Student: What stands out on this target is an arginine on a helix, a positive charge right beside an oily patch. A binder here has to satisfy both. The target is a putative quinol monooxygenase from Propionivibrio sp., and the binder is a small helical protein of 84 residues. Here are the two sequences we start from.
Target: MYVVTVHFQVKPEHVADFQAAMLINARSSVEKEPGCRRFDVTVDEKDPAHFFLFEVYDDEAAFQKHMTMDHFATVNRVIEPFILDKRFAMFHMVS
Starting binder: SFVPDGMTAAELARRLRRLERKLRRVQRQMRVLERRLRRVEAANGGSGDSAEAKRLQGQLSKLSSGDGLDEIVLAIIEVRMAMQ

Structure prediction before any mutation:
């Protein structure tokens, strides 16, 4: 399985809107994409404006498919003004 | 995009009010269907497997996704940003 991790630093005044939009993206991804197995949205215990996403796909092609979905495009357009920093990494699951 | 080019401040404010009213209407519709679903489940020993329960579940799913609740929420967020 293919794992994608994302860290977002969000403008403090937009945290609630970022969270609402990202939860829609998470649910839509799991419901509409057979190749999306997991999409967890977490918030840092010590920084309420720092989000960590843990995403699991069948393979890299399933992740590339995810990036073509309408819900991906819509949510990314909506949240873009809220983002101060974004970092991501990809992994192969070994367990 | 939920905000077409060239919308005036007055047009954005009216659109936001319409979206907020629609959000409340959809949420109310969902609460009505949720109550019906609970009644149908209770009449069927707590099971959600009856045809009527599945129909109500499908109606709730349609209201929450696609053109329903999710789209309204995203539109409200984007319209508010355009007003800033």
């Amino acid at each position: 399985m293919y794992v994608v991790t994302v860290h977002f630093q969000v403008k403090p005044e937009h945290v609630a809107d970022f969270q609402a939009a990202m939860l829609i993206n998470a649910r839509s991804s799991v419901e509409k994409e057979p190749g999306c197995r997991r999409f967890d949205v977490t918030v840092d215990e010590k920084d309420p404006a720092h989000f960590f996403l843990f995403e699991v796909y069948d393979d890299e092609a399933a992740f590339q498919k995810h990036m073509t979905m309408d819900h991906f495009a819509t949510v990314n357009r909506v949240i873009e003004p809220f983002i101060l920093d974004k970092r991501f990494a990809m992994f192969h699951m070994v367990s | 995009s939920f905000v077409p080019d060239g919308m005036t401040a007055a047009e954005l404010a009216r659109r936001l009010r319409r979206l907020e009213r629609k959000l409340r209407r959809v949420q109310r519709q969902m609460r009505v269907l949720e109550r019906r679903l609970r009644r149908v489940e209770a009449a069927n020993g707590g099971s959600g497997d009856s045809a009527e329960a599945k129909r109500l579940q499908g109606q709730l799913s349609k209201l929450s996704s696609g053109d329903g609740l999710d789209e309204i929420v995203l539109a409200i967020i984007e319209v508010r940003m355009a007003m800033q």

Tutor: That arginine is the target's R77, and the binder's E78 forms a salt bridge with it. A second pair joins the binder's D70 to the target's R27. Between them, the binder's third helix lays V73, L74, I77 and M81 over the oily patch, which includes the target's I24, V78 and F82. In the loop at the binder's start, S1 touches R77 and F2 touches T74. All the structures and binding outcomes we discuss are computational predictions, not measurements.

Student: Start with D70Y, then. D70 sits on helix 3, touching the target's I24 and pairing with its R27. What does tyrosine do there?

Tutor: It ranks far worse, so the starting design stays the current lead. The model finds no dependable placement for Y70, so its new contacts can't be read. A likely reason is charge: tyrosine is neutral and can't replace aspartate's salt bridge with R27.

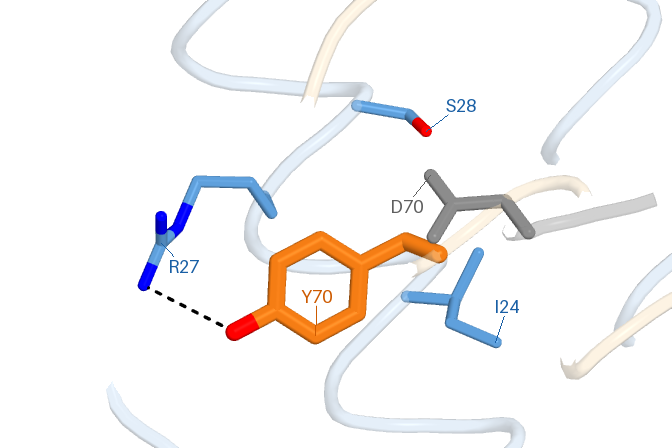
Close-up of D70Y, with the old side chain gray, the new one orange, and the target's I24, R27 and S28 blue. Here and below, any dashes link polar atoms that lie close in one sampled model; the text counts only contacts that most of the models share.

Student: The next round pairs D5E with S64R. D5 is in the opening loop, away from the target, and S64 on helix 2 only grazes the target's R27.

Tutor: This pair is expected to be a stronger binder and becomes the current lead. E5 still touches nothing on the target. R64 now rests against R27, although both are positively charged, which should count against it. Perhaps the longer side chain's extra contact outweighs that repulsion, but the two replacements weren't separated.

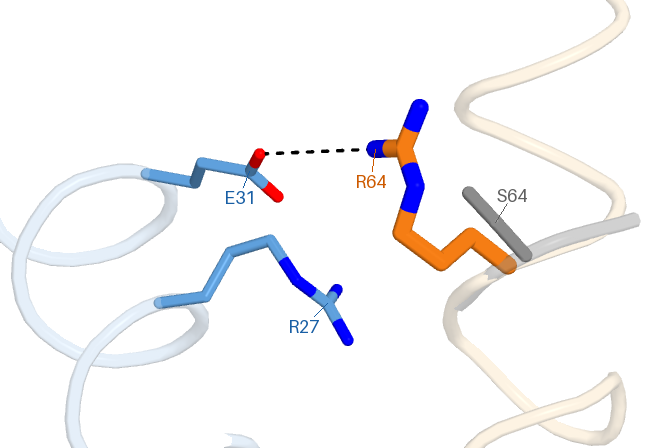
Close-up of S64R beside the target's R27 and E31.

Student: Now S1D, alone. S1 lies in the loop against the target's R77. Does a negative charge help there?

Tutor: It is computed to be unfavorable, and the current lead is unchanged. D1 makes no lasting contact with the target, so the touch on R77 is gone. Opposite charges should attract, so charge alone doesn't explain the result; the lost contact may matter more.

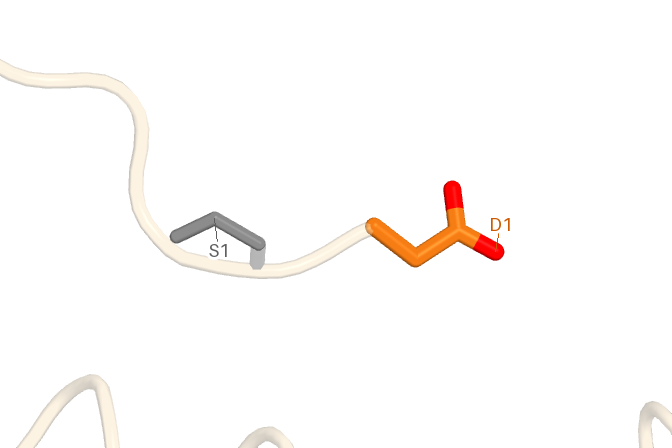
Close-up of S1D, with the old binder laid onto the new pose; no target residue is close enough to be drawn.

Student: Two replacements on helix 3 next, E78Q/M81L. E78 holds the salt bridge with the target's R77 and also touches V78, while M81 covers the target's H14 and F82.

Tutor: Together they are expected to make a far weaker binder, so the lead stands. Q78 keeps V78 but loses the salt bridge, and S1 lets go of R77 too. L81 touches the target's P81 and F82 but no longer H14. Losing the charge on E78 is a plausible cause, though the round can't divide the blame.

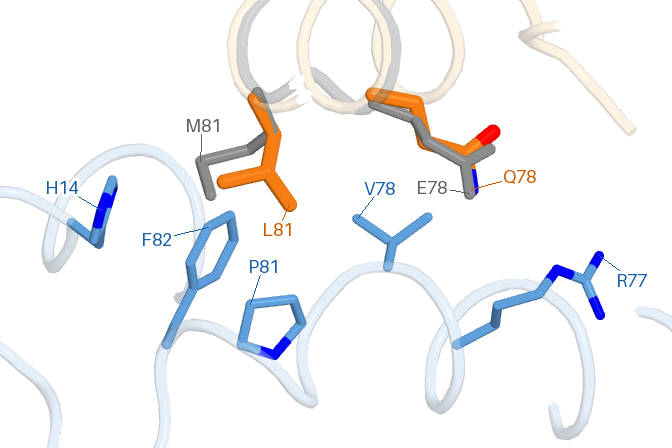
Close-up of E78Q and M81L with the target's H14, R77, V78, P81 and F82.

Student: What about L69H? L69 is on helix 3 but has no lasting contact with the target.

Tutor: It ranks better, and the design carrying H69 is the new current lead. Histidine doesn't reach the target either, so the interface contacts offer no explanation.

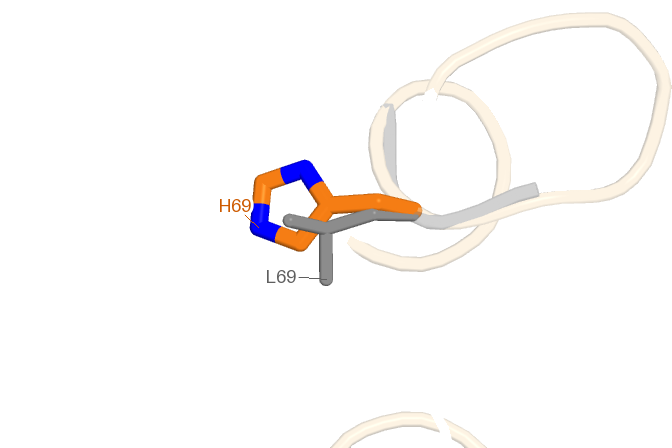
Close-up of L69H; no target residue is close enough to be drawn.

Student: L74A goes to the middle of the patch. L74 touches four target residues: A21, I24, V75 and V78.

Tutor: The replacement is computed to be strongly unfavorable, and the lead keeps L74. The model can't settle where A74 sits. Alanine is still nonpolar but much smaller, so it probably leaves the patch poorly filled.

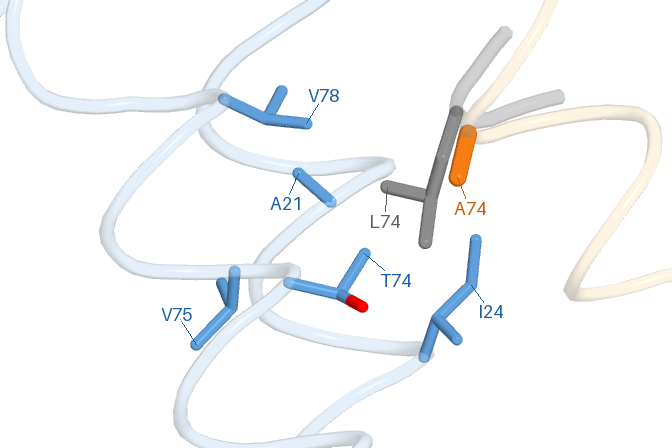
Close-up of L74A with the target's A21, I24, T74, V75 and V78.

Student: The next pair is V32P/I77L. V32 is on helix 1, off the interface. I77 on helix 3 touches the target's D17, V78 and F82.

Tutor: This version is expected to be a stronger binder, and it takes over as the current lead. L77 keeps all three of those contacts, P32 still makes none, and E78 gives up its touch on V78. Nothing in that list accounts for the gain, and it can't be assigned to either replacement.

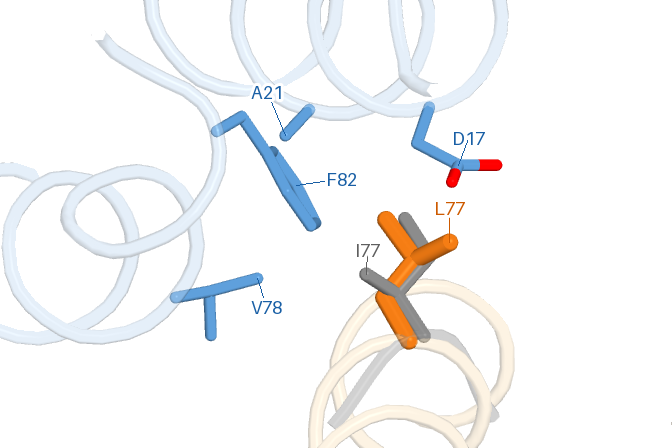
Close-up of I77L with the target's D17, A21, V78 and F82.

Student: S1W/R64Q returns to two earlier positions. In the current lead, S1 just brushes the target's R77 and R64 lies against R27.

Tutor: The pair ranks worse and isn't carried forward. Yet W1 makes fuller contact with R77, and Q64 stays against R27 and gains a hydrogen bond to it. On contacts alone this looks like an improvement, so the result remains unexplained.

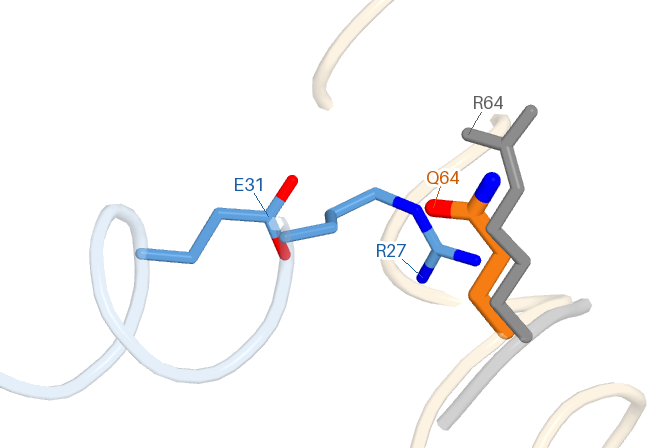
Close-up of R64Q with the target's R27 and E31.

Student: L74V/L77E changes two neighbors on the oily face. L74 covers A21, I24, V75 and V78 of the target; L77 covers D17, V78 and F82.

Tutor: It is expected to be a far weaker binder, and the lead holds. Neither new side chain has a reliable placement. Glutamate brings a negative charge to an oily surface that also holds the target's negative D17, which is a likely problem. Valine's share is unknown.

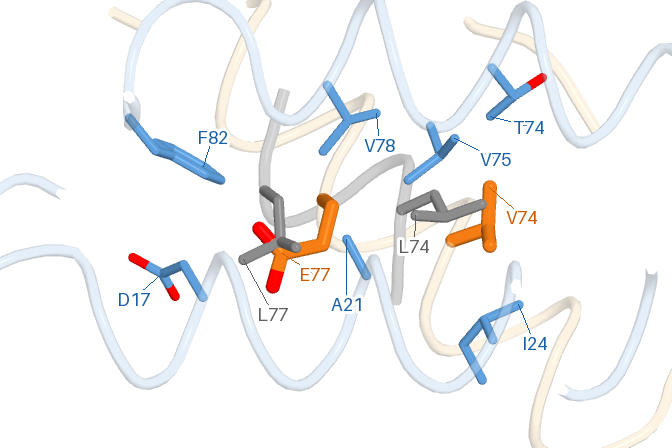
Close-up of L74V and L77E with the target's D17, A21, I24, T74, V75, V78 and F82.

Student: The same two positions again, now as L74E/L77H?

Tutor: Computed to be strongly unfavorable, so both leucines remain in the lead. Again the model gives no trustworthy position for either side chain. Both replacements are more polar than leucine, which probably suits this oily patch poorly.

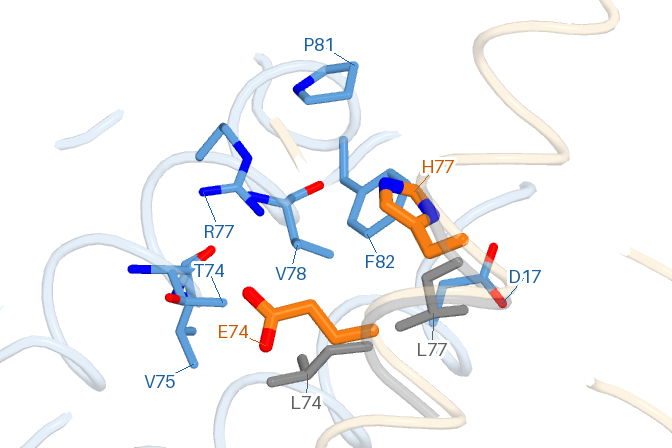
Close-up of L74E and L77H, laid onto the earlier design's pose, with the target's D17, T74, V75, R77, V78, P81 and F82.

Student: F2A/M81R touches both ends of the interface. F2 in the loop meets the target's T74, and M81 near the end of helix 3 meets H14, P81 and F82.

Tutor: That combination ranks far worse; the lead doesn't change. A2 loses T74, and R81 keeps only P81. Nearby, L74 trades V78 for T74, while E78 picks up V78. The smaller alanine and the charged arginine both seem poor stand-ins for oily side chains, but their effects are mixed here.

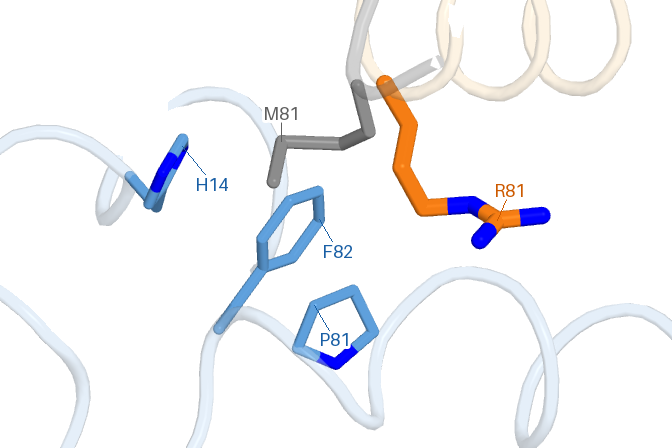
Close-up of M81R with the target's H14, P81 and F82.

Student: F2Y/L77F puts in two aromatic rings. F2 starts on the target's T74, and L77 on D17, V78 and F82.

Tutor: The pair is expected to be a far weaker binder, so it is set aside. Y2 keeps T74, and F77 even adds A21. But L74 loses A21, V75 and V78, gaining only T74, while M81 newly touches R77 and V78. The bulkier ring at 77 may be pushing L74 out of place.

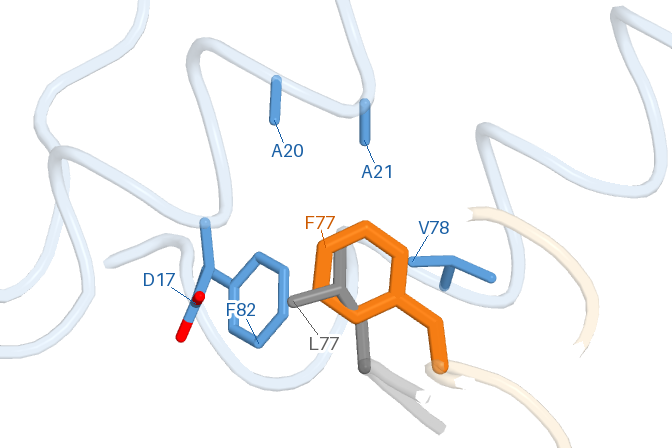
Close-up of L77F with the target's D17, A20, A21, V78 and F82.

Student: F2E/D70M takes a charge from one place and adds one in another. F2 touches the target's T74; D70 touches I24 and pairs with R27.

Tutor: Computed to be strongly unfavorable, and the current lead is kept. Neither new side chain can be placed with any certainty. Methionine has no charge to offer R27, which may explain part of the loss, but E2 changed in the same round.

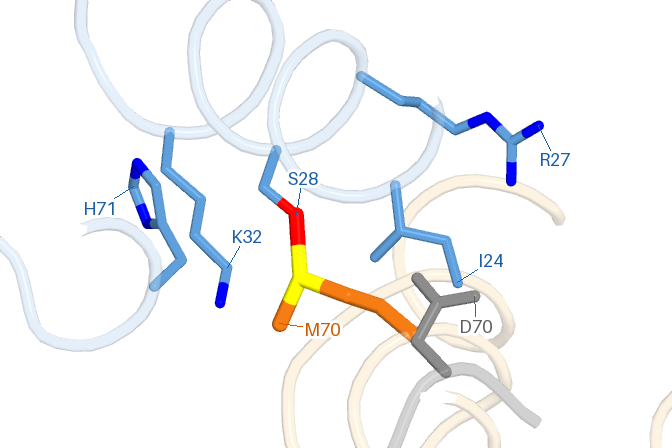
Close-up of D70M with the target's I24, R27, S28, K32 and H71.

Student: V73G is a single replacement. V73, on helix 3, touches the target's I24.

Tutor: It ranks worse, though not by the widest margins seen so far, and V73 stays. G73 has no lasting contact with the target. Glycine has no side chain to cover I24, which fits the loss.

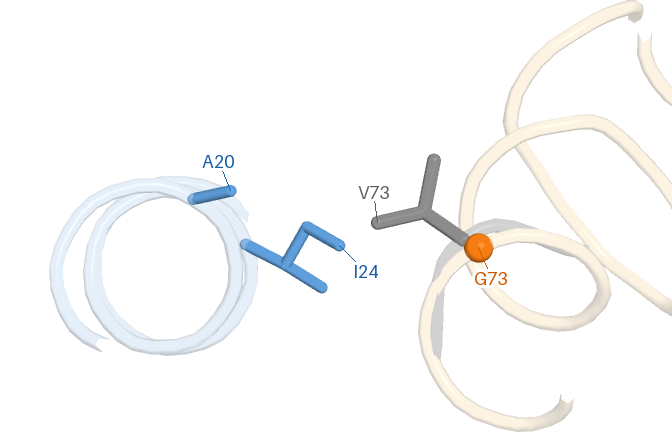
Close-up of V73G with the target's A20 and I24.

Student: F2A/E78R reverses the charge facing the target's R77, where E78 has its salt bridge. F2 again starts on T74.

Tutor: This one is expected to be a far weaker binder, leaving the lead as it was. R78 sits near R77 with the same charge and touches V78 instead. A2 drops T74, and M81 loses H14. Repulsion between the two arginines is a likely contributor, alongside whatever F2A costs.

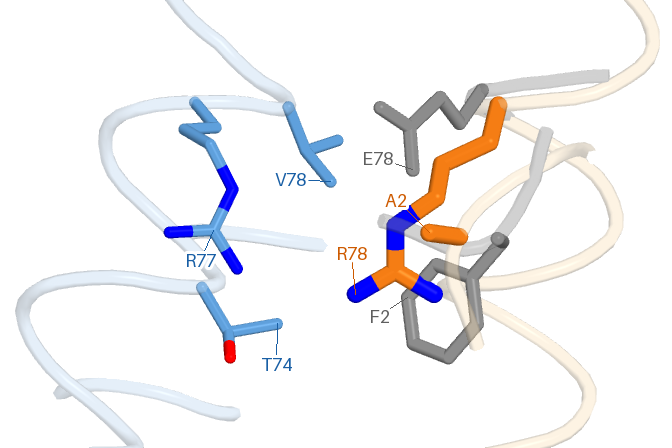
Close-up of F2A and E78R with the target's T74, R77 and V78.

Student: S1E/L74A, then. S1 brushes the target's R77, and L74 spans A21, I24, V75 and V78.

Tutor: It ranks far worse and is dropped. Neither E1 nor A74 gets a dependable position. L74A caused a large predicted loss by itself in an earlier lead, so it could account for this one; the effect of S1E stays hidden.

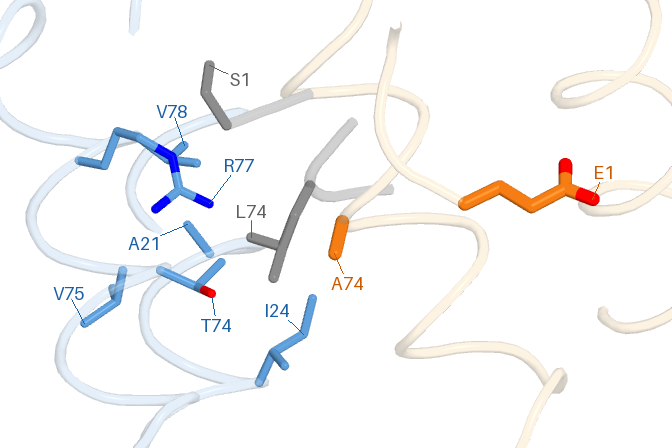
Close-up of S1E and L74A with the target's A21, I24, T74, V75, R77 and V78.

Student: Now F2Y by itself, with F2 on the target's T74.

Tutor: It is computed to be neither favorable nor unfavorable, about level with the lead, which keeps F2. Y2 holds the contact with T74, and both side chains are aromatic. This also suggests that the heavy loss with F2Y/L77F came mostly from L77F, or from the two acting together.

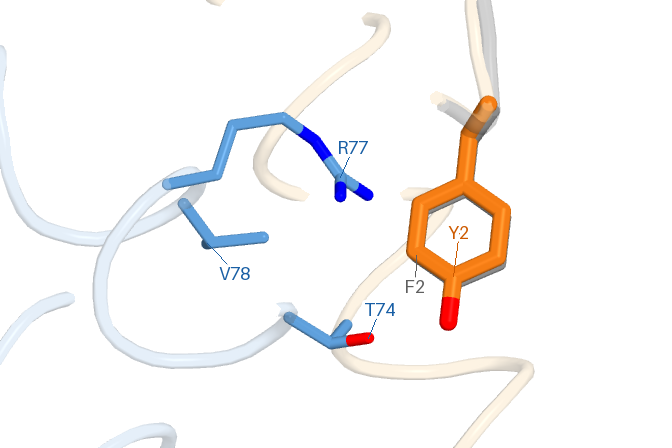
Close-up of F2Y with the target's T74, R77 and V78.

Student: F2L/L77A makes both side chains smaller. F2 touches T74 on the target, and L77 touches D17, V78 and F82.

Tutor: The double replacement is expected to be a weaker binder, so the lead remains. L2 loses T74, and A77 keeps D17 and F82 but not V78. L74 also loses V75. Several neighbors make new contacts: V73 with A20, E78 with V78, and R80 with D17. Those evidently don't make up for the loss, perhaps because less oily surface is covered.

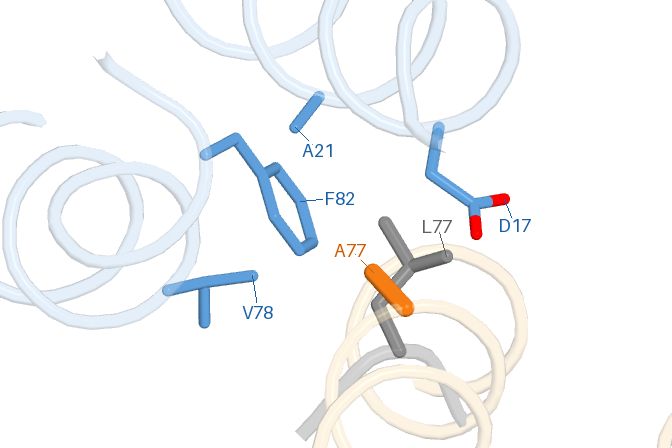
Close-up of L77A with the target's D17, A21, V78 and F82.

Student: And F2D/M81S? F2 is on the target's T74, and M81 covers H14, P81 and F82.

Tutor: It ranks far worse, and the lead is unchanged. D2 has no lasting contact with the target, while S81 only skims P81 and F82 and loses H14. Both new side chains are more polar than the old ones, which probably suits these spots badly, but the round doesn't separate them.

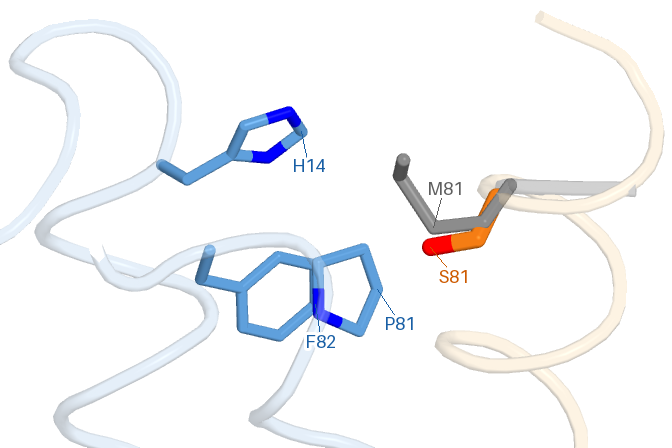
Close-up of M81S with the target's H14, P81 and F82.

Student: Which design is the overall best, and how does it compare with the start?

Tutor: It is the lead that arrived with V32P/I77L, which also carries D5E, S64R and L69H. It is predicted to be a far stronger binder than the starting design.
Final binder: SFVPEGMTAAELARRLRRLERKLRRVQRQMRPLERRLRRVEAANGGSGDSAEAKRLQGQLSKLRSGDGHDEIVLAILEVRMAMQ

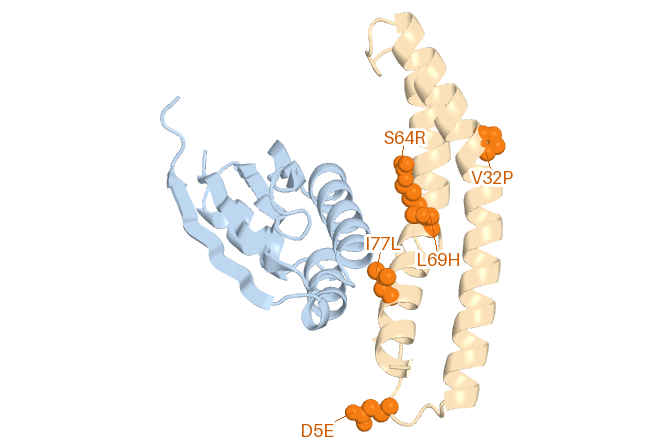
The whole final complex, target pale blue and binder pale orange, with the side chains that differ from the start as orange spheres.

Student: So what does this target want from a binder?

Tutor: The predictions favor an oily strip on helix 3 with a negative charge toward each arginine. L74 is the clearest case: it covers the target's A21, I24, V75 and V78, and shrinking it to alanine is costly even alone. Position 77 favors a mid-sized oily side chain. Isoleucine and leucine both make the same contacts there, while alanine, phenylalanine, histidine and glutamate all appear in losing pairs. V73 adds cover over I24 that glycine can't give.

For charge, keep D70 facing R27. Tyrosine fails there alone, and methionine fails in a pair. Keep E78 facing R77 as well, since neutral glutamine and positive arginine both come with large predicted losses, though always beside another replacement.

M81 looks best left as methionine over H14, P81 and F82: leucine, arginine and serine all sit in much weaker pairs, so the cause is less certain. At position 2, use an aromatic side chain against T74. Phenylalanine and tyrosine come out level, while alanine, leucine, aspartate and glutamate appear only in losing pairs.

Two spots call for caution. Don't assume a negative charge at position 1 will capture R77, because S1D is predicted to hurt. And R64 belongs to the best design despite facing R27 with the same charge, so it is worth keeping, but its own contribution is unproven. The gains that came with L69H and V32P/I77L aren't explained by contacts, so they are poor grounds for a general rule.